Engineer: The target is a DUF3168 domain-containing protein from Clostridium: MDIIELVAESLEPLNLDVIYGWYDKNLNDTHITYLEFDNSEGEFANDEATTEEHYITVDLWTKDSSEVTILKKEIKRLLKLGGFFYQDGADQTEPQTDGSILFHITTRWLYEENL

The starting antibody Fv, with heavy (HC) and light (LC) chains each numbered sequentially, is: VH: EVQLVESGGGLVQPGGSLRLSCAASGFIFVVSNMNWVRQAPGKGLEWVGEIIYYLLIFTTHYAESVKGRFTISRDDSKNSLYLQMNSLKTEDTAVYYCARISRKRIILGNGRYLAYPWGQGTTVTVSS VL: DIVMTQTPLSLSVTPGQPASISCKSSQSLVDSKGIEKLNWVLQKPGQSPQRLIYEASNRYSGVPDRFSGSGSGTDFTLKISRVEAEDVGVYYCMQLLGNITFGQGTKLEIK

Folding the sequences together gives this model.
Amino acid sequence: MDIIELVAESLEPLNLDVIYGWYDKNLNDTHITYLEFDNSEGEFANDEATTEEHYITVDLWTKDSSEVTILKKEIKRLLKLGGFFYQDGADQTEPQTDGSILFHITTRWLYEENL
Amino acid sequence: EVQLVESGGGLVQPGGSLRLSCAASGFIFVVSNMNWVRQAPGKGLEWVGEIIYYLLIFTTHYAESVKGRFTISRDDSKNSLYLQMNSLKTEDTAVYYCARISRKRIILGNGRYLAYPWGQGTTVTVSS
Amino acid sequence: DIVMTQTPLSLSVTPGQPASISCKSSQSLVDSKGIEKLNWVLQKPGQSPQRLIYEASNRYSGVPDRFSGSGSGTDFTLKISRVEAEDVGVYYCMQLLGNITFGQGTKLEIK
């Protein structure tokens, strides 16, 4: 299982740029970034791991405040359909030099891969 | 393994109707962006139309050659995409493919790009 | 609709030799983010189309590195550095800026 591909596949229906990594300052439009930030072995049988736990951050970046609530809901719905378990999140704002506000919505997810 | 399997093709007279189906498996079909593309015998590829999702709304777009005659629909509970073809003309004779085509960048680290295979196609023949 | 014009429409190539296919669009394919919305696909004999190149120059996963794309604006090129027997088929350029349109196709054959 390619977990990075699964995250990207789950988010493709958003019809937004979905980019592995972190915020891209060259993108002026609403976009999604995602990254695996941790993994660990989960369940064991016979002293060998039977699962691997993947911890993923999926972040929404937008200057359009009217889209924040609906896009956050859609991200959660699509990732749940993809088999990801929601852990937590944070909503932040970052004032820009041109007077606009950058909204940064972090969501964090767990995926358990059977080995 | 991602699979797209078209069905419902056949022989039909001009002015008739057909409904094509595309069954999806091995990926998350719900709200995915889907396309129909056709290829007339001995000819190149021609885009037929798309159904795209954004913020709870599905929107369809069609090539001018089929607008008003063809309708794209889907049933996410059956993982299925449909093409309703009405008022068929001999120039609609083609192999019809369904495909998942993204207009946005879907980047998988190391410069990889998310891609899905096309279906195998279903043949529509319009002749008297 | 954006018109895509491919040249040549047919190529016959000795194995191991290079091949080059040109694609020209009736208008710039650069979107508002500076991204070339031009893809290349290959249809092998008896098969459905498969993806080769996205955004003018990037290979899809699993595409051999002997394939390379280049160009910008309205002029694009697909190159195969050393043609192999498995490369036979029809190559299409495809634009994604507006309603999707394809070039006429370039048939590649081994002689």

Analyst: Every structure and every change in binding discussed here is a prediction rather than a measurement.

Engineer: Should I prioritize HC Tyr53 to Lys with HC Tyr54 to Lys?

Analyst: No, predicted binding falls sharply. In CDR-H2, Tyr53 hydrogen bonds to target Glu74 and Arg77, and Tyr54 to target Glu67. Lysines might seem to suit those glutamates, but the mutant cannot be placed reliably on the target, so its contacts are unknown. The starting design remains the incumbent.

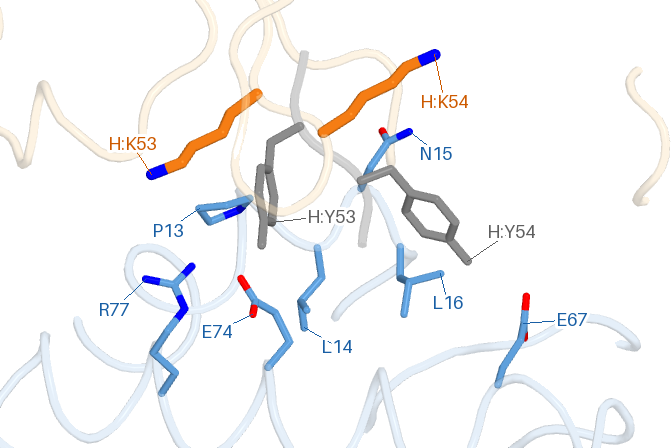
HC Tyr53 to Lys and Tyr54 to Lys, with old side chains gray, new ones orange, and target residues including Glu67, Glu74 and Arg77 blue. Throughout, dashed lines are the polar contacts of just the one model drawn; only those that persist from model to model count as bonds in the text.

Engineer: Does HC Leu56 to Phe improve binding, or is it a liability?

Analyst: It's a predicted liability and is dropped. This CDR-H2 leucine only grazes target Ile70 and Glu74, while phenylalanine rests against target Arg77. The added contact brings no benefit, perhaps because a rigid ring fits poorly beside this helix.

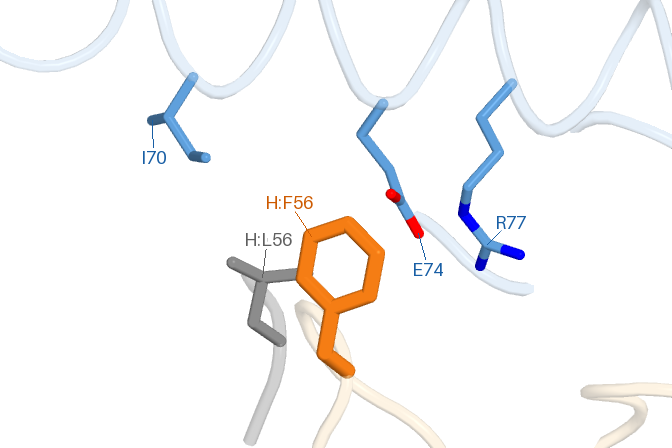
HC Leu56 to Phe, with target Ile70, Glu74 and Arg77.

Engineer: Characterise the effect of HC Val31 to Leu with HC Lys104 to Phe.

Analyst: Favourable: modelled binding improves, and this becomes the incumbent. Position 31 in CDR-H1 still meets target Pro13, and 104 in CDR-H3 still meets target Asn15 and Leu16. Elsewhere, HC Ile28 gains contact with target Leu6, and HC Leu56 with target Arg77. Larger nonpolar surfaces may cover these patches better, though neither change can be credited alone.

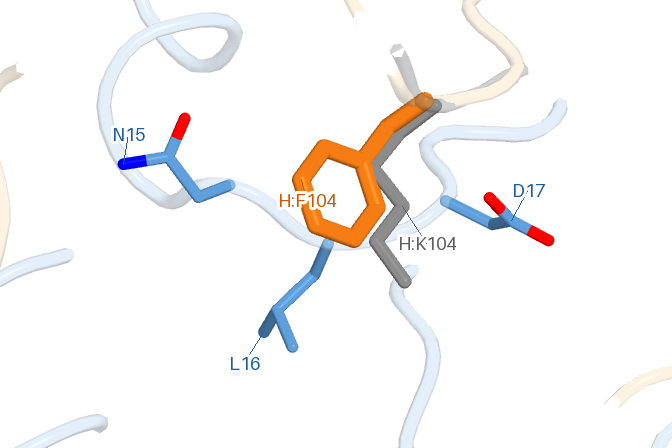
HC Lys104 to Phe, with target Asn15, Leu16 and Asp17.

Engineer: Should HC Leu56 to Gly with HC Asn110 to Asp be a priority?

Analyst: Yes, predicted binding rises, and both changes join the incumbent. Glycine gives up the packing against target Arg77 and just brushes target Glu74. Position 110 in CDR-H3 has no lasting contact in either form. The contacts don't explain the gain; a more flexible CDR-H2 is one possibility.

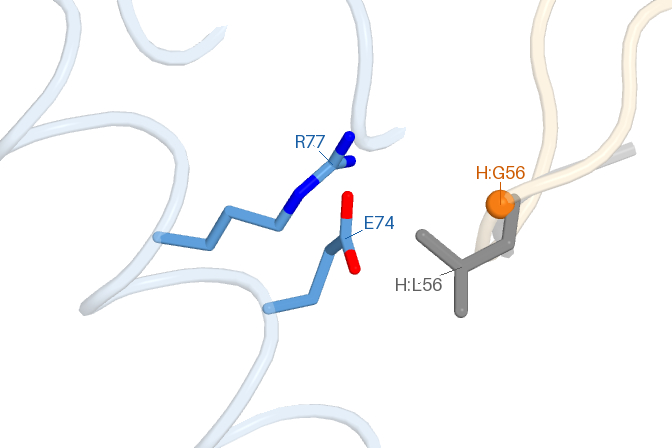
HC Leu56 to Gly, with target Glu74 and Arg77.

Engineer: Does HC Ile107 to Leu with HC Leu114 to Ile help, or is it a liability?

Analyst: It's a liability in the predictions, so the incumbent stands. In CDR-H3, Ile107 pairs its backbone with target strand residues Val18 and Tyr20, and leucine loses the Tyr20 bond. Position 114 keeps target Ala8 and Glu9 but loses Glu5, although HC Leu108 picks up target Ile4. Beta-branched isoleucine at 107 may better hold the extended shape that strand pairing needs, but either change could be responsible.

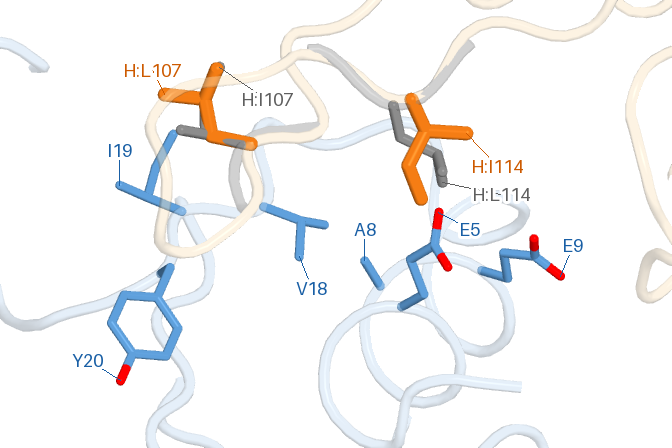
HC Ile107 to Leu and Leu114 to Ile, with target Glu5, Ala8, Glu9, Val18, Ile19 and Tyr20.

Engineer: What is the effect of HC Leu55 to Arg with HC Phe104 to Val?

Analyst: Neutral: computed binding is about the same, and neither is kept. Leu55 in CDR-H2 lies against target Ile70 and Glu74. Arginine retains Ile70 and trades Glu74 for a salt bridge to target Glu67. Val104 keeps phenylalanine's partners, and HC Tyr116 gains a hydrogen bond to target Glu9. The new polar contacts may only repay the cost of shedding water.

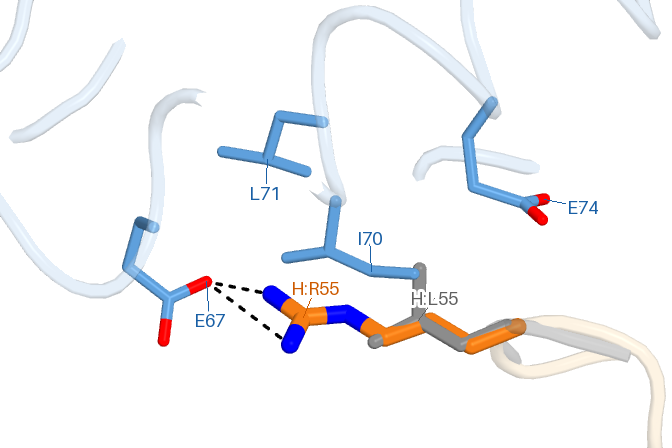
HC Leu55 to Arg, with target Glu67, Ile70, Leu71 and Glu74.

Engineer: When choosing binders to make, should I prioritize HC Tyr53 to Leu with HC Phe104 to Gln?

Analyst: No, keep the incumbent; expected binding falls steeply. Leu53 still touches target Pro13 but loses tyrosine's packing on target Glu74, its hydrogen bonds to Glu74 and Arg77, and its backbone bond to target Asn15. Gln104 keeps the same partners. HC Asn33 also loses its bond to target Glu12, while HC Arg100 gains a salt bridge to target Glu9. Removing tyrosine's ring and hydroxyl is the likelier cause, though it isn't isolated.

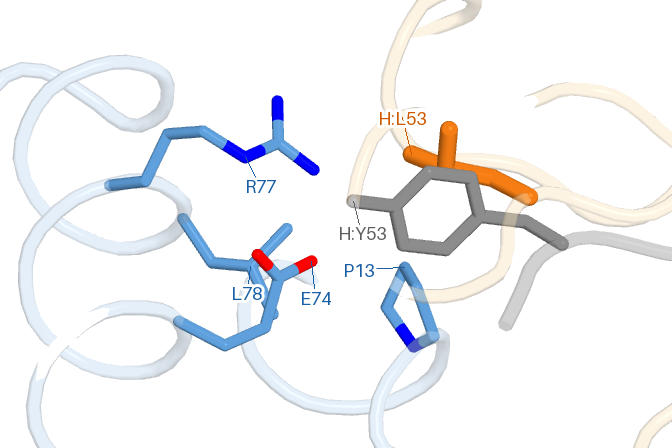
HC Tyr53 to Leu, with target Pro13, Glu74, Arg77 and Leu78.

Engineer: Is HC Ile28 to Ser with HC Ser102 to Asn an improvement or a liability?

Analyst: Neither; it's predicted to be neutral and isn't adopted. Ser28 in CDR-H1 loses isoleucine's packing against target Leu6, Glu9 and Ser10 but keeps the backbone hydrogen bond to Glu9, which suggests that packing adds little. Position 102 in CDR-H3 only skims target Glu12 either way.

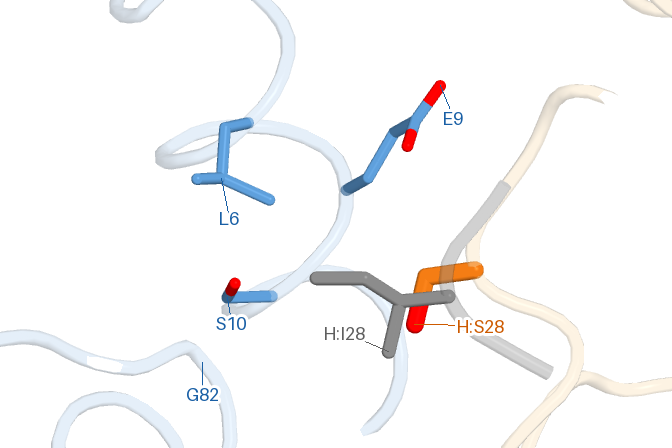
HC Ile28 to Ser, with target Leu6, Glu9 and Ser10.

Engineer: Characterise HC Gly109 to Ala with HC Arg112 to Lys.

Analyst: Neutral: modelled binding hardly moves, and the incumbent stays. In CDR-H3, alanine settles against target Tyr20, which glycine scarcely reaches, while lysine loses arginine's salt bridge to target Glu5. The two effects may cancel, or both may be small.

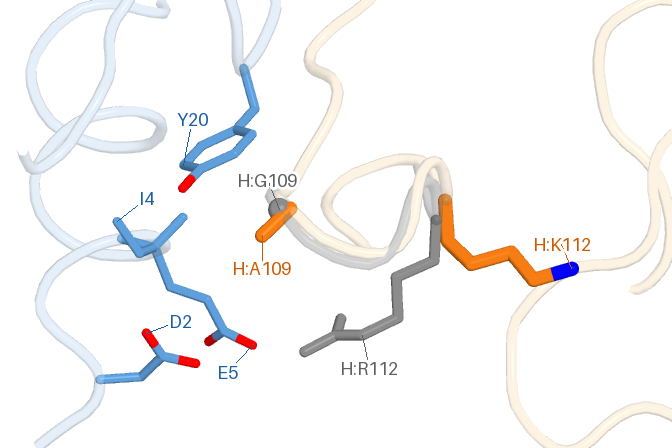
HC Gly109 to Ala and Arg112 to Lys, with target Asp2, Ile4, Glu5 and Tyr20.

Engineer: Should I prioritize HC Phe104 to Met with HC Gly109 to Phe?

Analyst: No, set it aside; predicted binding is far weaker. Met104 adds target Asp17 to its partners, Phe109 presses against target Ile4 and Tyr20, and further contacts appear elsewhere, including LC Ser32 with target Asp29. These gains don't explain the fall. A bulky ring replacing glycine may strain the loop, though methionine could also contribute.

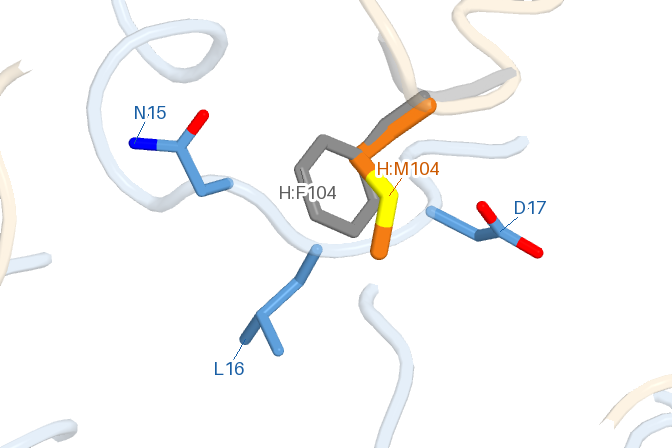
HC Phe104 to Met, with target Asn15, Leu16 and Asp17.

Engineer: Does HC Phe104 to Pro with LC Ser32 to Val improve binding or harm it?

Analyst: It's expected to harm binding, so neither is kept. Proline still meets target Asn15 and Leu16, and valine in CDR-L1 loses only a faint contact with target Asp29. The contacts reveal little, but proline may constrain the backbone just before CDR-H3 pairs with the target strand.

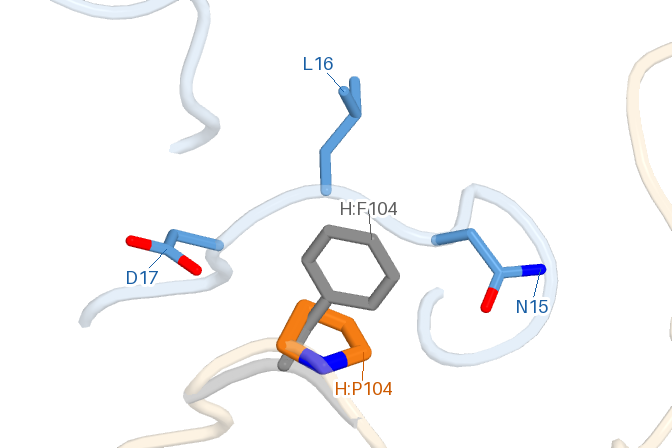
HC Phe104 to Pro, with target Asn15, Leu16 and Asp17.

Engineer: How does LC Glu36 to Asn affect binding?

Analyst: It's neutral: predicted binding is essentially unaltered. Neither residue at this CDR-L1 position holds a contact with the target, so the charge probably matters little. The incumbent keeps glutamate.

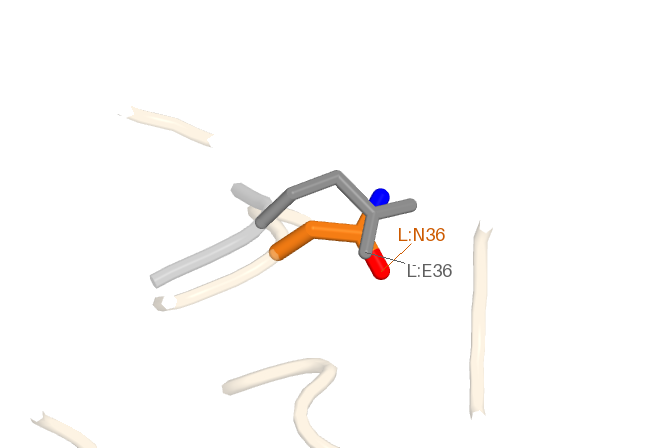
LC Glu36 to Asn, with no target residue close enough to draw.

Engineer: Does HC Tyr54 to Arg deserve priority?

Analyst: Not particularly; computed binding is about unchanged, and tyrosine stays. In the incumbent it only grazes target Leu14 and Asn15. Arginine grazes Asn15, while HC Leu55 loses contact with target Glu74. This tolerance hints that HC Tyr53 is the more important loss in the double lysine mutant.

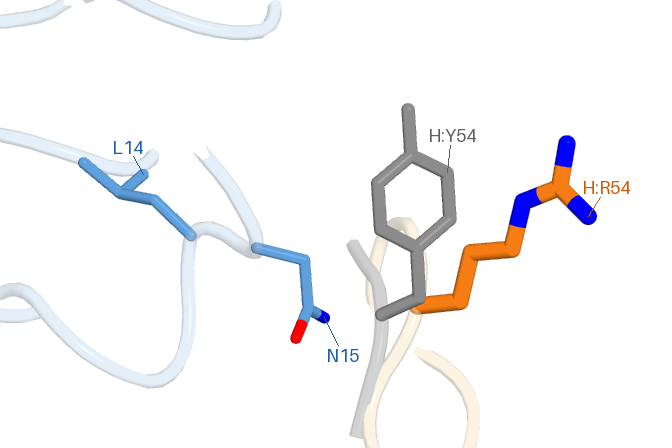
HC Tyr54 to Arg, with target Leu14 and Asn15.

Engineer: Does HC Asn33 to Tyr with LC Lys33 to Glu improve binding, or is it a liability?

Analyst: It's a predicted liability and is discarded. In CDR-H1, tyrosine loses asparagine's hydrogen bonds to target Glu12 and Asn15. In CDR-L1, glutamate loses lysine's salt bridge to target Asp17 and, despite new bonds to the target backbone, puts a negative charge beside target Asp29. HC Leu31 also leaves target Pro13. Lost bonds and repulsion could both contribute.

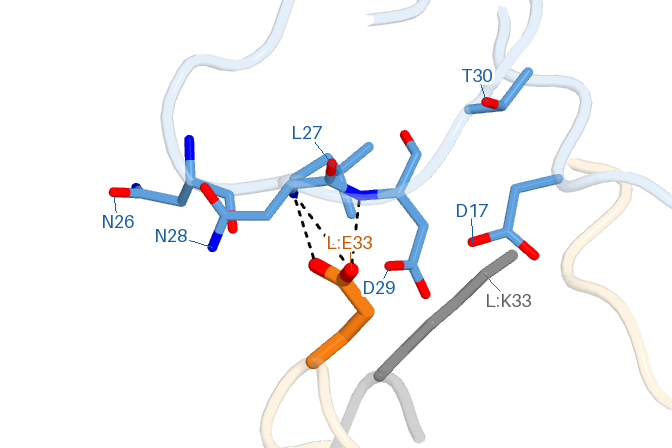
LC Lys33 to Glu, with target Asp17, Leu27, Asn28 and Asp29.

Engineer: Characterise the effect of HC Tyr113 to Glu.

Analyst: Favourable: predicted binding improves, and this mutant becomes the incumbent. Neither residue at this CDR-H3 position makes a lasting target contact, and LC Lys33 loses its salt bridge to target Asp17. The contacts leave the gain unexplained.

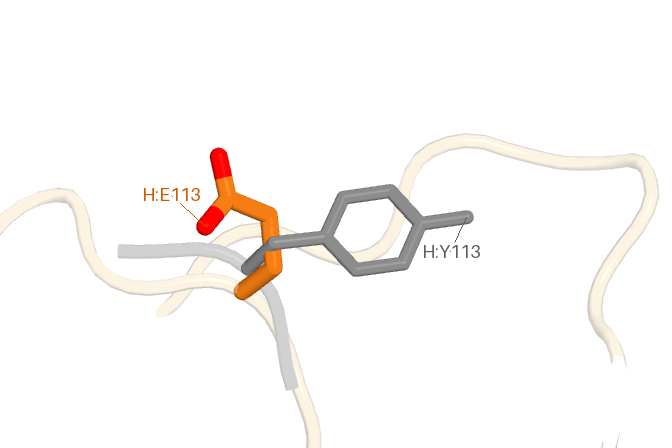
HC Tyr113 to Glu, with no target residue close enough to draw.

Engineer: Which design is best overall?

Analyst: The one carrying HC Val31 to Leu, Leu56 to Gly, Lys104 to Phe, Asn110 to Asp and Tyr113 to Glu. It is predicted to bind far better than the start, with a confidently modelled interface.

Its sequence is: VH: EVQLVESGGGLVQPGGSLRLSCAASGFIFVLSNMNWVRQAPGKGLEWVGEIIYYLGIFTTHYAESVKGRFTISRDDSKNSLYLQMNSLKTEDTAVYYCARISRFRIILGDGRELAYPWGQGTTVTVSS VL: DIVMTQTPLSLSVTPGQPASISCKSSQSLVDSKGIEKLNWVLQKPGQSPQRLIYEASNRYSGVPDRFSGSGSGTDFTLKISRVEAEDVGVYYCMQLLGNITFGQGTKLEIK

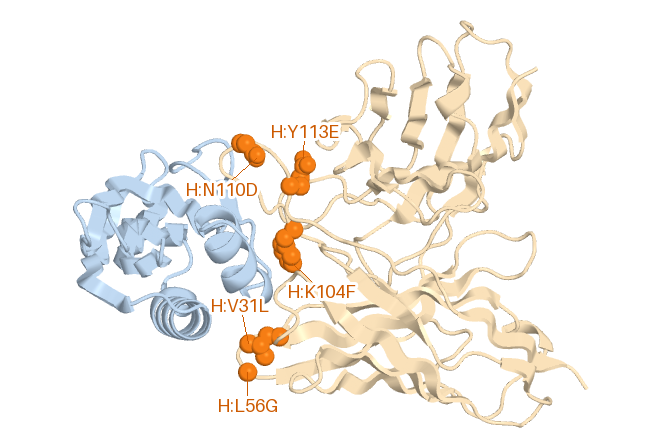
The final complex, with the target pale blue, the binder pale orange, and side chains that differ from the start as orange spheres.

Engineer: What does this target want from a binder?

Analyst: The predictions favour an extended CDR-H3, with HC Arg105 and Ile107 pairing their backbones with the target strand at Val18 to Tyr20. Nonpolar HC Ile106 and Leu114 cover the helix around target Ala8, and positive HC Arg100 meets target Glu9 and Glu12. They also favour tyrosine at HC 53 for target Glu74 and Arg77, a small hydrogen bonding residue at HC 33, and a positive charge at LC 33 near target Asp29. Hydrophobic HC Leu31 and Phe104 help as a pair, as do HC Gly56 and Asp110, while HC Glu113 helps without a steady contact.

They disfavour phenylalanine at HC 56. Paired changes also argue, less certainly, against replacing HC Tyr53, swapping the branching at HC 107 and 114, bulky rings at HC 33 or 109, proline at HC 104, and an acid at LC 33. Extra contacts alone are a poor guide to better predicted binding.